# Nanobody design against a ribonuclease P protein

The target is the protein component of ribonuclease P from Microbacteriaceae, part of the enzyme that trims precursor tRNAs. The site spans two helices, the loop after the first, neighbouring strands and the end of the chain.

Target sequence: MLARANRVTSAGDYRVTVRRGRRFVGAHTVAYVRPNPESTQVRFGFIVAKNVGSAVRRNTVRRRLKAASFEMVGSMAPGTDVVIRALPGAFDASWVTLRAEVVRAVTKGVM

Starting nanobody (VHH): QVQLQESGGGLVQAGGSLRLSCAASGNISSNDIMGWYRQAPGKEREFVAAIAGPDIGVYADSVKGRFTISRDNAKNTVYLQMNSLKPEDTAVYYCASDYRRYWGQGTQVTVSS

The predicted pose of the binder on its target:
Amino acid sequence: MLARANRVTSAGDYRVTVRRGRRFVGAHTVAYVRPNPESTQVRFGFIVAKNVGSAVRRNTVRRRLKAASFEMVGSMAPGTDVVIRALPGAFDASWVTLRAEVVRAVTKGVM
Amino acid sequence: QVQLQESGGGLVQAGGSLRLSCAASGNISSNDIMGWYRQAPGKEREFVAAIAGPDIGVYADSVKGRFTISRDNAKNTVYLQMNSLKPEDTAVYYCASDYRRYWGQGTQVTVSS
């Protein structure tokens, strides 16, 4: 679904994106969007902690956020890092709601 | 190199409608995030709307329910349908690419009361 080349993989890149990125708070997610001119890719990272729920629920939320992010990759210029943190209610949000939150945050973050 | 060309502005009475077009040419993908900003005299440019992918619009609160953004990927053109226009919508409307790297020249929209 979301290719490895489109993933934030290092702890340093997660940290700088959370600290320096534009922050967008939704009902079920917080997104951080940062230009990264050293990158030739669009990259997404996900933070789905135990406060979201059981391992099964966390995996479900992670898969949904990855799917929504995958839909956005083709619309974005290279050199953007995005980290998406799930909030505790994220498992109970509908697919339509989570997708809309991701799309809105990413779109505003690059505009 | 990317060029953006707006059209469709004009003078309209309050309550009326206009449709703006932004034709994109050059090295830009037809699915790239693109949008509209506007600038009224004496004010900063403000975000109006943007489109992600083929059909997902994102709007400023001041225009939600009145404006609709759409695109025709085959023509590399983004549209802003503006309904129920108000005098406070009077501004120069600018088409913009992501990170505001490219701008059009602007098209004037004037809404008379």

Numbering is sequential along each chain rather than following an antibody scheme. All structures and binding effects here are computed estimates, and none has been measured. Each variant is built on and compared with the incumbent, the best design so far.

## 1. V58P

The binder's Val58, in CDR2, rests against the target's Arg104, Thr107 and Lys108. Proline here is predicted to diminish binding sharply. No reliable pose emerges, perhaps because proline restricts the backbone and removes its amide hydrogen.

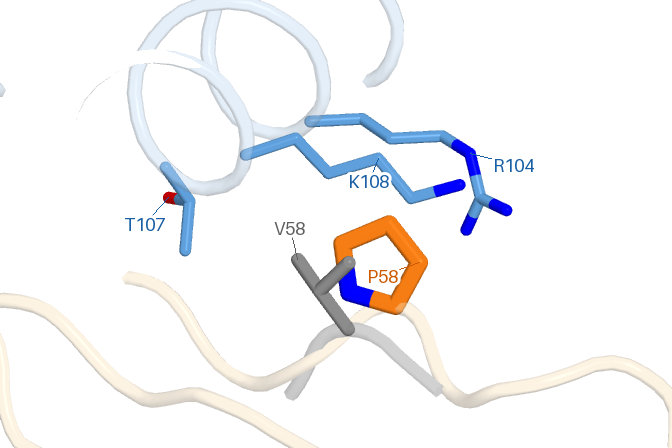
V58P is overlaid on the earlier pose beside Arg104, Thr107 and Lys108, with the old side chain gray, the new one orange and target residues blue. In every panel, a dashed line is a polar contact in that particular model; a bond that most other predictions lack is treated as absent in the text.

## 2. I56L

Ile56 in CDR2 touches the target's Val103. The leucine variant ranks better and becomes the incumbent. Leu56 keeps that contact, and the binder's Tyr59 gains a backbone hydrogen bond to target Arg104. Moving the side-chain branch away from the backbone may let the loop settle more comfortably.

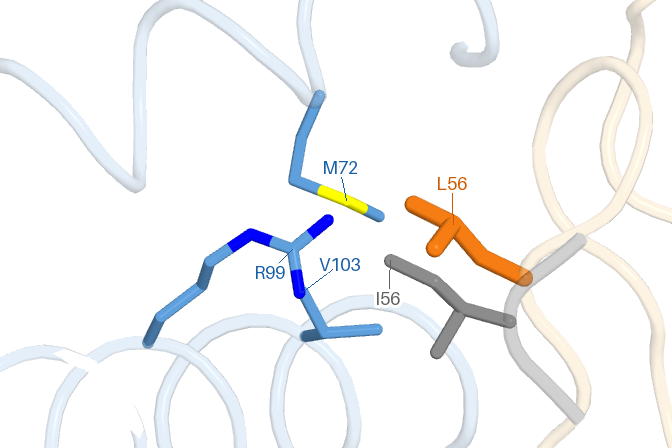
I56L is shown with target Met72, Arg99 and Val103.

## 3. L56Y/V58L/R101Y

The binder's Leu56 contacts Val103, its Val58 meets Arg104, Thr107 and Lys108, and its Arg101 grazes Ala77. The variant ranks far worse and has no dependable pose. Two larger CDR2 side chains could crowd the helix, though no single mutation can be blamed.

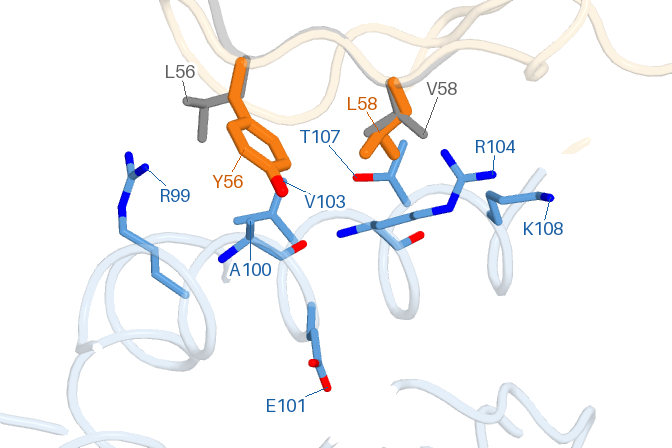
V58L and L56Y are overlaid on the earlier pose near target Val103, Arg104, Thr107 and Lys108.

## 4. I33N

Ile33 in CDR1 lies against the target's Ser75, Thr107, Val110 and Met111, and shares a backbone hydrogen bond with Ser75. Predicted binding falls steeply with asparagine. The complex becomes uncertain, probably because a polar amide suits this largely hydrophobic patch poorly.

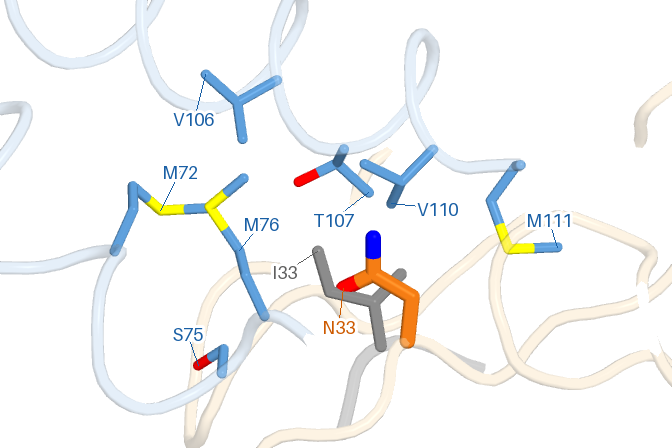
I33N is overlaid on the earlier pose among target Ser75, Thr107, Val110 and Met111.

## 5. N31H/D32M/G35L

These CDR1 residues make only light contact: Asn31 with the target's Gly74 and Ser75, Asp32 with Ser75, and Gly35 with Met111. Together the mutations rank much worse, leaving no credible pose. Such faint contacts do not explain the loss, although leucine may not fit in glycine's space.

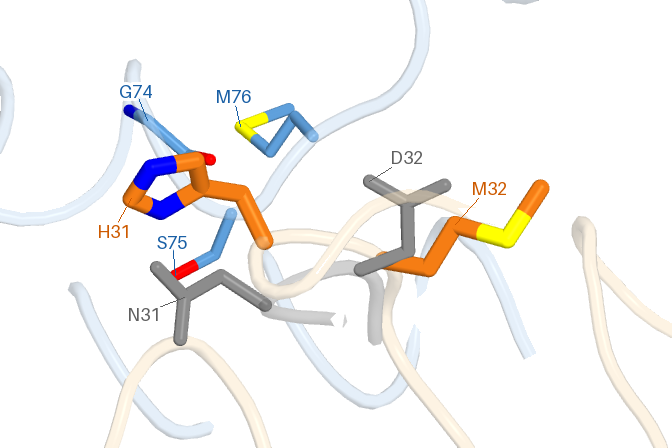
N31H and D32M are overlaid on the earlier pose beside target Gly74, Ser75 and Met76.

## 6. A50V/S97F/Y99V

The binder's Ala50 sits against Met111, which its Ser97 only brushes. Tyr99 in CDR3 contacts the target's Pro35 and Val110, hydrogen-bonds to Thr80 and pairs backbones with Val110. This combination is predicted to diminish binding greatly, and its placement is unresolved. Losing the ring and adding bulk near Met111 are both plausible causes.

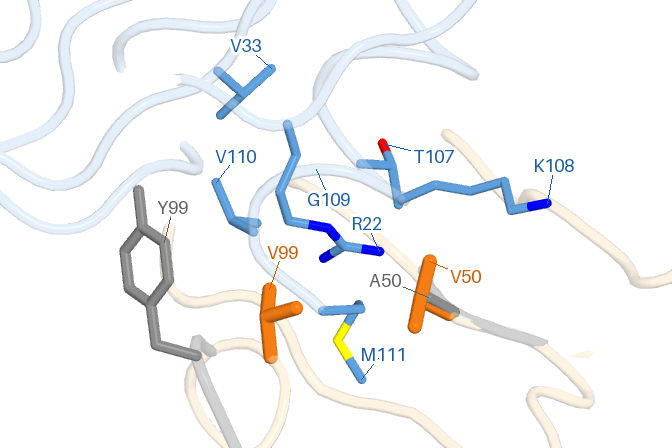
Y99V and A50V are overlaid on the earlier pose near target Val33, Thr107, Val110 and Met111.

## 7. G35S/Y59H/S97I

The binder's Gly35 and Ser97 skim Met111, while its Tyr59 makes a backbone hydrogen bond to Arg104. The result ranks far worse, without a trustworthy pose. Histidine could in principle keep that bond, so crowding at 35 or 97 is one guess.

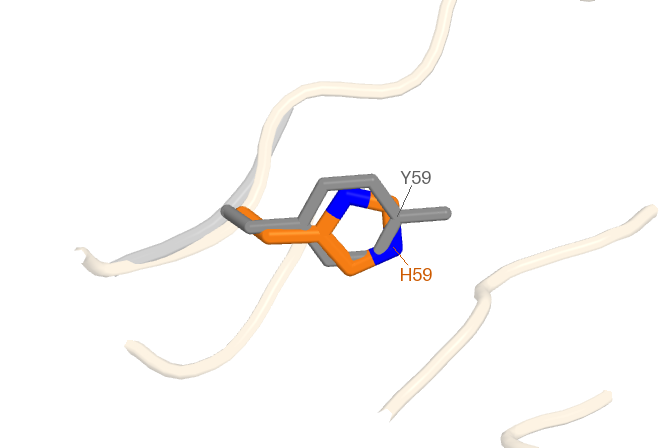
Y59H is overlaid on the earlier pose, with no target residue close enough to draw.

## 8. G53R/V58F/Y99H

The binder's Gly53 forms a backbone hydrogen bond to Ser75. Its Val58 leans on Arg104, Thr107 and Lys108, and its Tyr99 engages Pro35, Thr80 and Val110. This variant ranks worse.

His99 keeps tyrosine's contacts and adds a hydrogen bond to the backbone of target Gly109, while Phe58 trades Lys108 for Val103. Arg53, however, loses the Ser75 bond and approaches the target's Arg99. The binder's Ala52–Met72 and Tyr59–Arg104 contacts also disappear. Charge repulsion and a disturbed CDR2 may outweigh any gain.

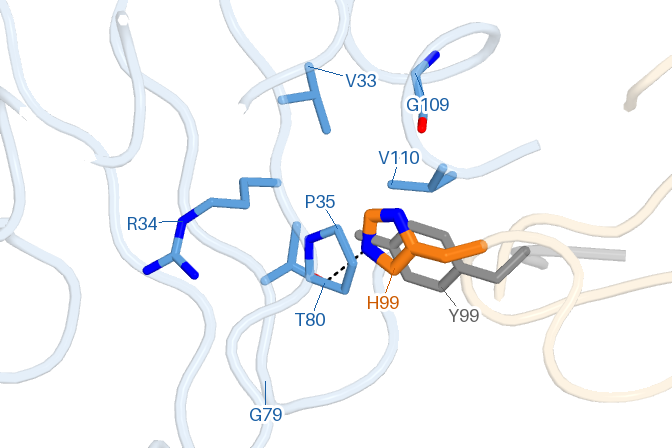
Y99H is shown with target Pro35, Thr80, Gly109 and Val110.

## 9. A96V/D98R/Y99F

In CDR3, Ala96 scarcely reaches the target's Met111, Asp98 touches Val110, and Tyr99 contacts Pro35 and Val110 while hydrogen-bonding to Thr80. The set is predicted to boost binding, and all three mutations carry forward.

Val96 now presses on Met111 and Arg98 on Ala77. Phe99 gives up the Thr80 hydrogen bond but lies against Val33, Arg34, Pro35, Thr80, Gly109 and Val110, keeping its backbone pairing. Broader nonpolar contact probably helps, even though the binder's Ala52 leaves Met72, but the credit cannot be divided.

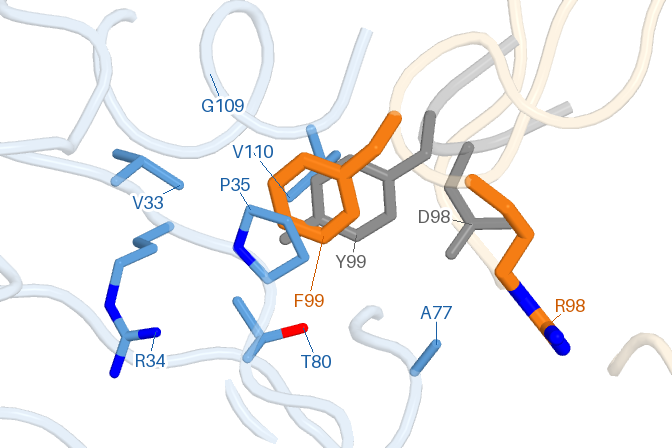
Y99F and D98R are shown with target Val33, Pro35, Ala77, Thr80 and Val110.

## 10. G57T

Gly57 in CDR2 has no consistent contact with the target. With threonine the design ranks better and takes over as incumbent.

Thr57 makes no steady contact either, but the interface shifts. The binder's Asn31 and Phe99 gain backbone pairings with Ala77 and Met111 respectively, and its Val58 reaches Val103. Its Ile33 leaves Ser75, and its Tyr37 loses a hydrogen bond to Met111. The benefit seems indirect, possibly from a stiffer CDR2.

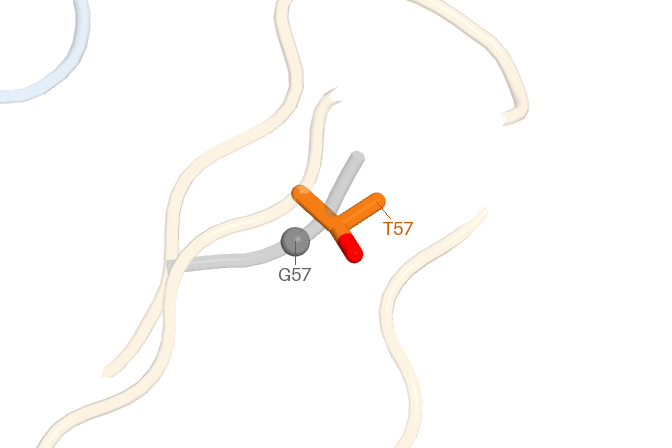
G57T is shown with no target residue near enough to draw.

## 11. N31P/D32S/V58S

The binder's Asn31 pairs backbones with Ala77, which its Asp32 lightly touches. Its Val58 contacts Val103, Arg104 and Thr107. These mutations are predicted to boost binding, giving a new incumbent.

Pro31 keeps the Ala77 bond and rests on Ser75, which Ser32 just brushes. Ser58 stays against Arg104 and hydrogen-bonds to Thr107. The binder's Ile33 also reaches Val106, its Ala50 meets Thr107, and its Asp55 gains a backbone hydrogen bond to target Arg99. A small hydroxyl side chain may let the helix sit closer while proline steadies CDR1, though neither is tested alone.

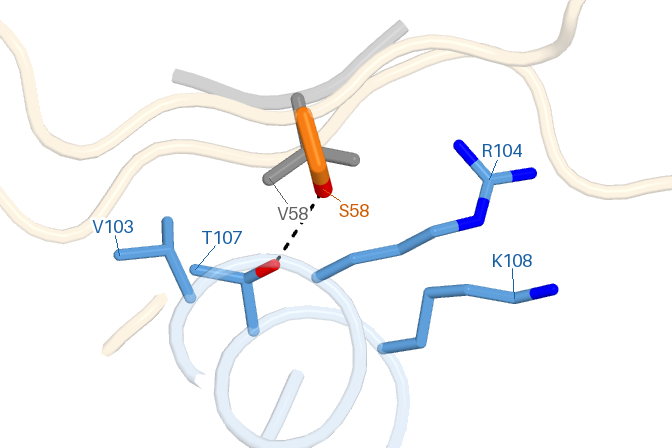
V58S is shown with target Val103, Arg104, Thr107 and Lys108.

## 12. L56H/R98L/F99V

The binder's Leu56 now lies on Glu71 and Met72, and its Arg98 grazes Val110 and Met111. Phe99 covers the target's Arg34, Pro35, Thr80 and Val110, pairing backbones with Val110 and Met111. The variant ranks far worse, with no convincing pose. Shrinking residue 99 and making residue 56 polar could each cost nonpolar contact.

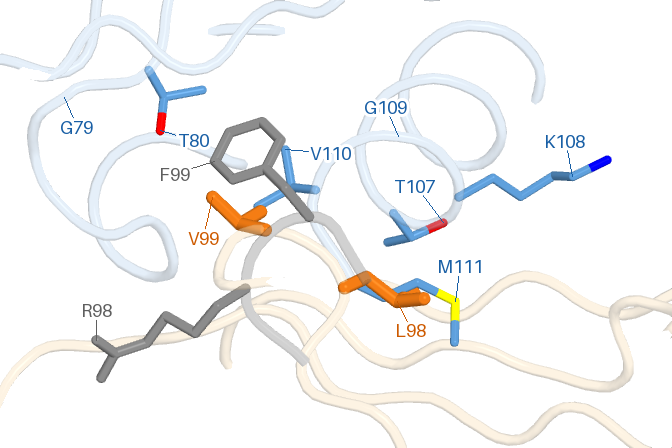
F99V and R98L are overlaid on the earlier pose near target Thr80, Gly109, Val110 and Met111.

## 13. S58E

The binder's Ser58 touches Arg104 and hydrogen-bonds to Thr107. Glutamate is predicted to diminish binding markedly.

Glu58 forms a salt bridge with Arg104 but loses the Thr107 hydrogen bond. The binder's Ala50 leaves Thr107, and its Pro31 leaves Ser75 and Ala77, while the older Ile33–Ser75 and Tyr37–Met111 bonds return. The longer side chain appears to shift the binder, at a cost the charge pairing does not repay.

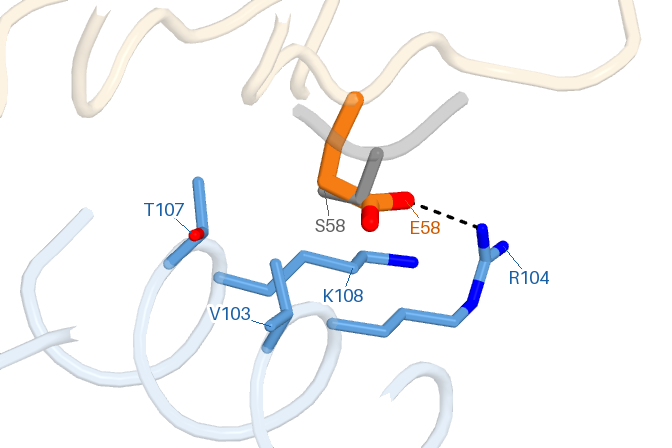
S58E is shown with target Val103, Arg104, Thr107 and Lys108.

## 14. P31N/L56I/S58V

These mutations restore starting residues where the binder's Pro31 meets Ser75 and Ala77, its Leu56 meets Glu71 and Met72, and its Ser58 meets Arg104 and Thr107. The variant ranks much worse.

Asn31 bonds to Ser75 instead of Ala77, and Ile56 only skims the target. Val58 touches Arg104, Thr107 and Lys108 without serine's hydrogen bond. The binder also loses its Ile33–Val106, Ala50–Thr107 and Ala52–Ser75 contacts, suggesting a slide back toward the starting arrangement.

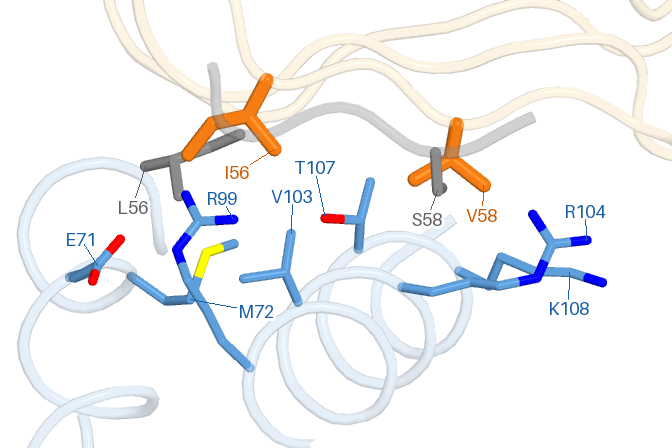
L56I and S58V are shown with target Glu71, Met72, Arg104 and Thr107.

## 15. M34T/S58V/F99Y

The binder's Met34 brushes Met111, its Ser58 touches Arg104 and bonds to Thr107, and its Phe99 contacts Arg34, Pro35, Thr80, Val110 and Met111. Predicted binding drops heavily.

Thr34 remains peripheral, and Val58 touches more of the helix but lacks the Thr107 hydrogen bond. Tyr99 trades Arg34 for Val33 and loses the Met111 pairing, while the binder's Pro31 detaches. Valine at 58 is a suspect shared with the previous variant, but threonine could also unsettle the nanobody's core.

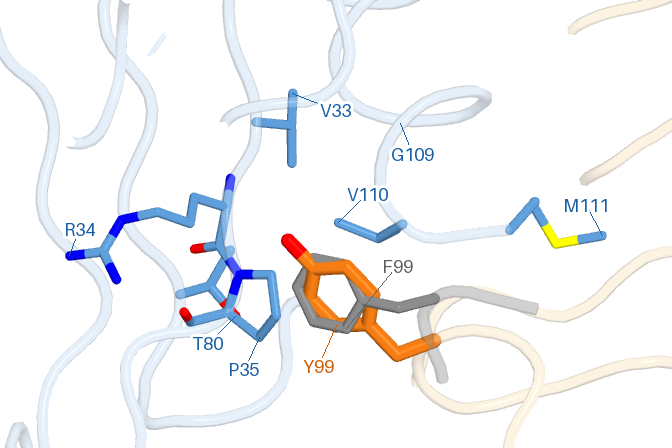
F99Y is shown with target Val33, Pro35, Thr80, Val110 and Met111.

## 16. A52L

Ala52 in CDR2 makes a backbone hydrogen bond to the target's Ser75. Leucine ranks worse. It reaches Met72, Ser75, Met76 and Thr107, but that bond disappears, along with the binder's Pro31 contacts and its Ile33–Val106 contact. The extra bulk likely props CDR1 away from the target.

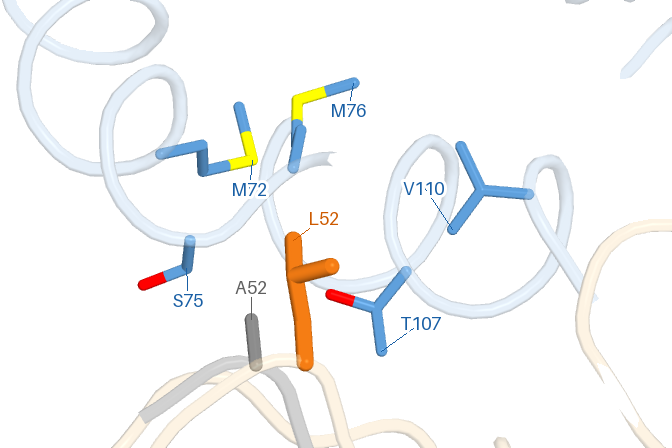
A52L is shown with target Met72, Ser75, Met76 and Thr107.

## The final design

Variant 11 is the overall best. It carries N31P/D32S/I56L/G57T/V58S/A96V/D98R/Y99F, ranks far better than the start and has a confidently predicted interface.

Final sequence: QVQLQESGGGLVQAGGSLRLSCAASGNISSPSIMGWYRQAPGKEREFVAAIAGPDLTSYADSVKGRFTISRDNAKNTVYLQMNSLKPEDTAVYYCVSRFRRYWGQGTQVTVSS

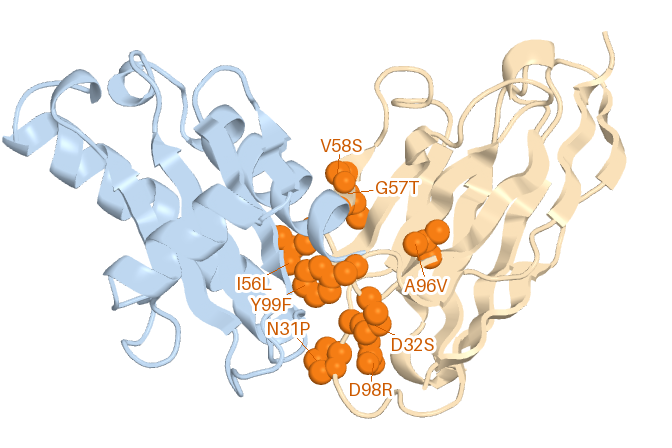
The final complex shows the target in pale blue, the binder in pale orange and side chains that differ from the start as orange spheres.

## What this target wants

The predictions favor hydrophobic cover over the target's chain end, around Val106 to Met111. The binder's Ile33 is central, supported by Tyr37, Phe47, Ala50 and Val96. At binder position 99 they favor a ring, with phenylalanine in the best design, lying across target Pro35, Thr80 and Val110 while its backbone pairs with Val110 and Met111.

Along the helices, the favored binder has leucine at 56 against Glu71 and Met72, threonine at the neighbouring position 57, and a small serine at 58 bonded to Thr107. Pro31 and a compact Ala52 hold the target's Ser75–Ala77 stretch, which appears sensitive to changes elsewhere.

Single mutations argue against asparagine at 33, leucine at 52, and proline or glutamate at 58. Combined mutations warn less conclusively against valine at 99, larger residues at 35 and 97, and positive charge near target Arg99. An added contact or salt bridge is not expected to help if it displaces the rest of the interface.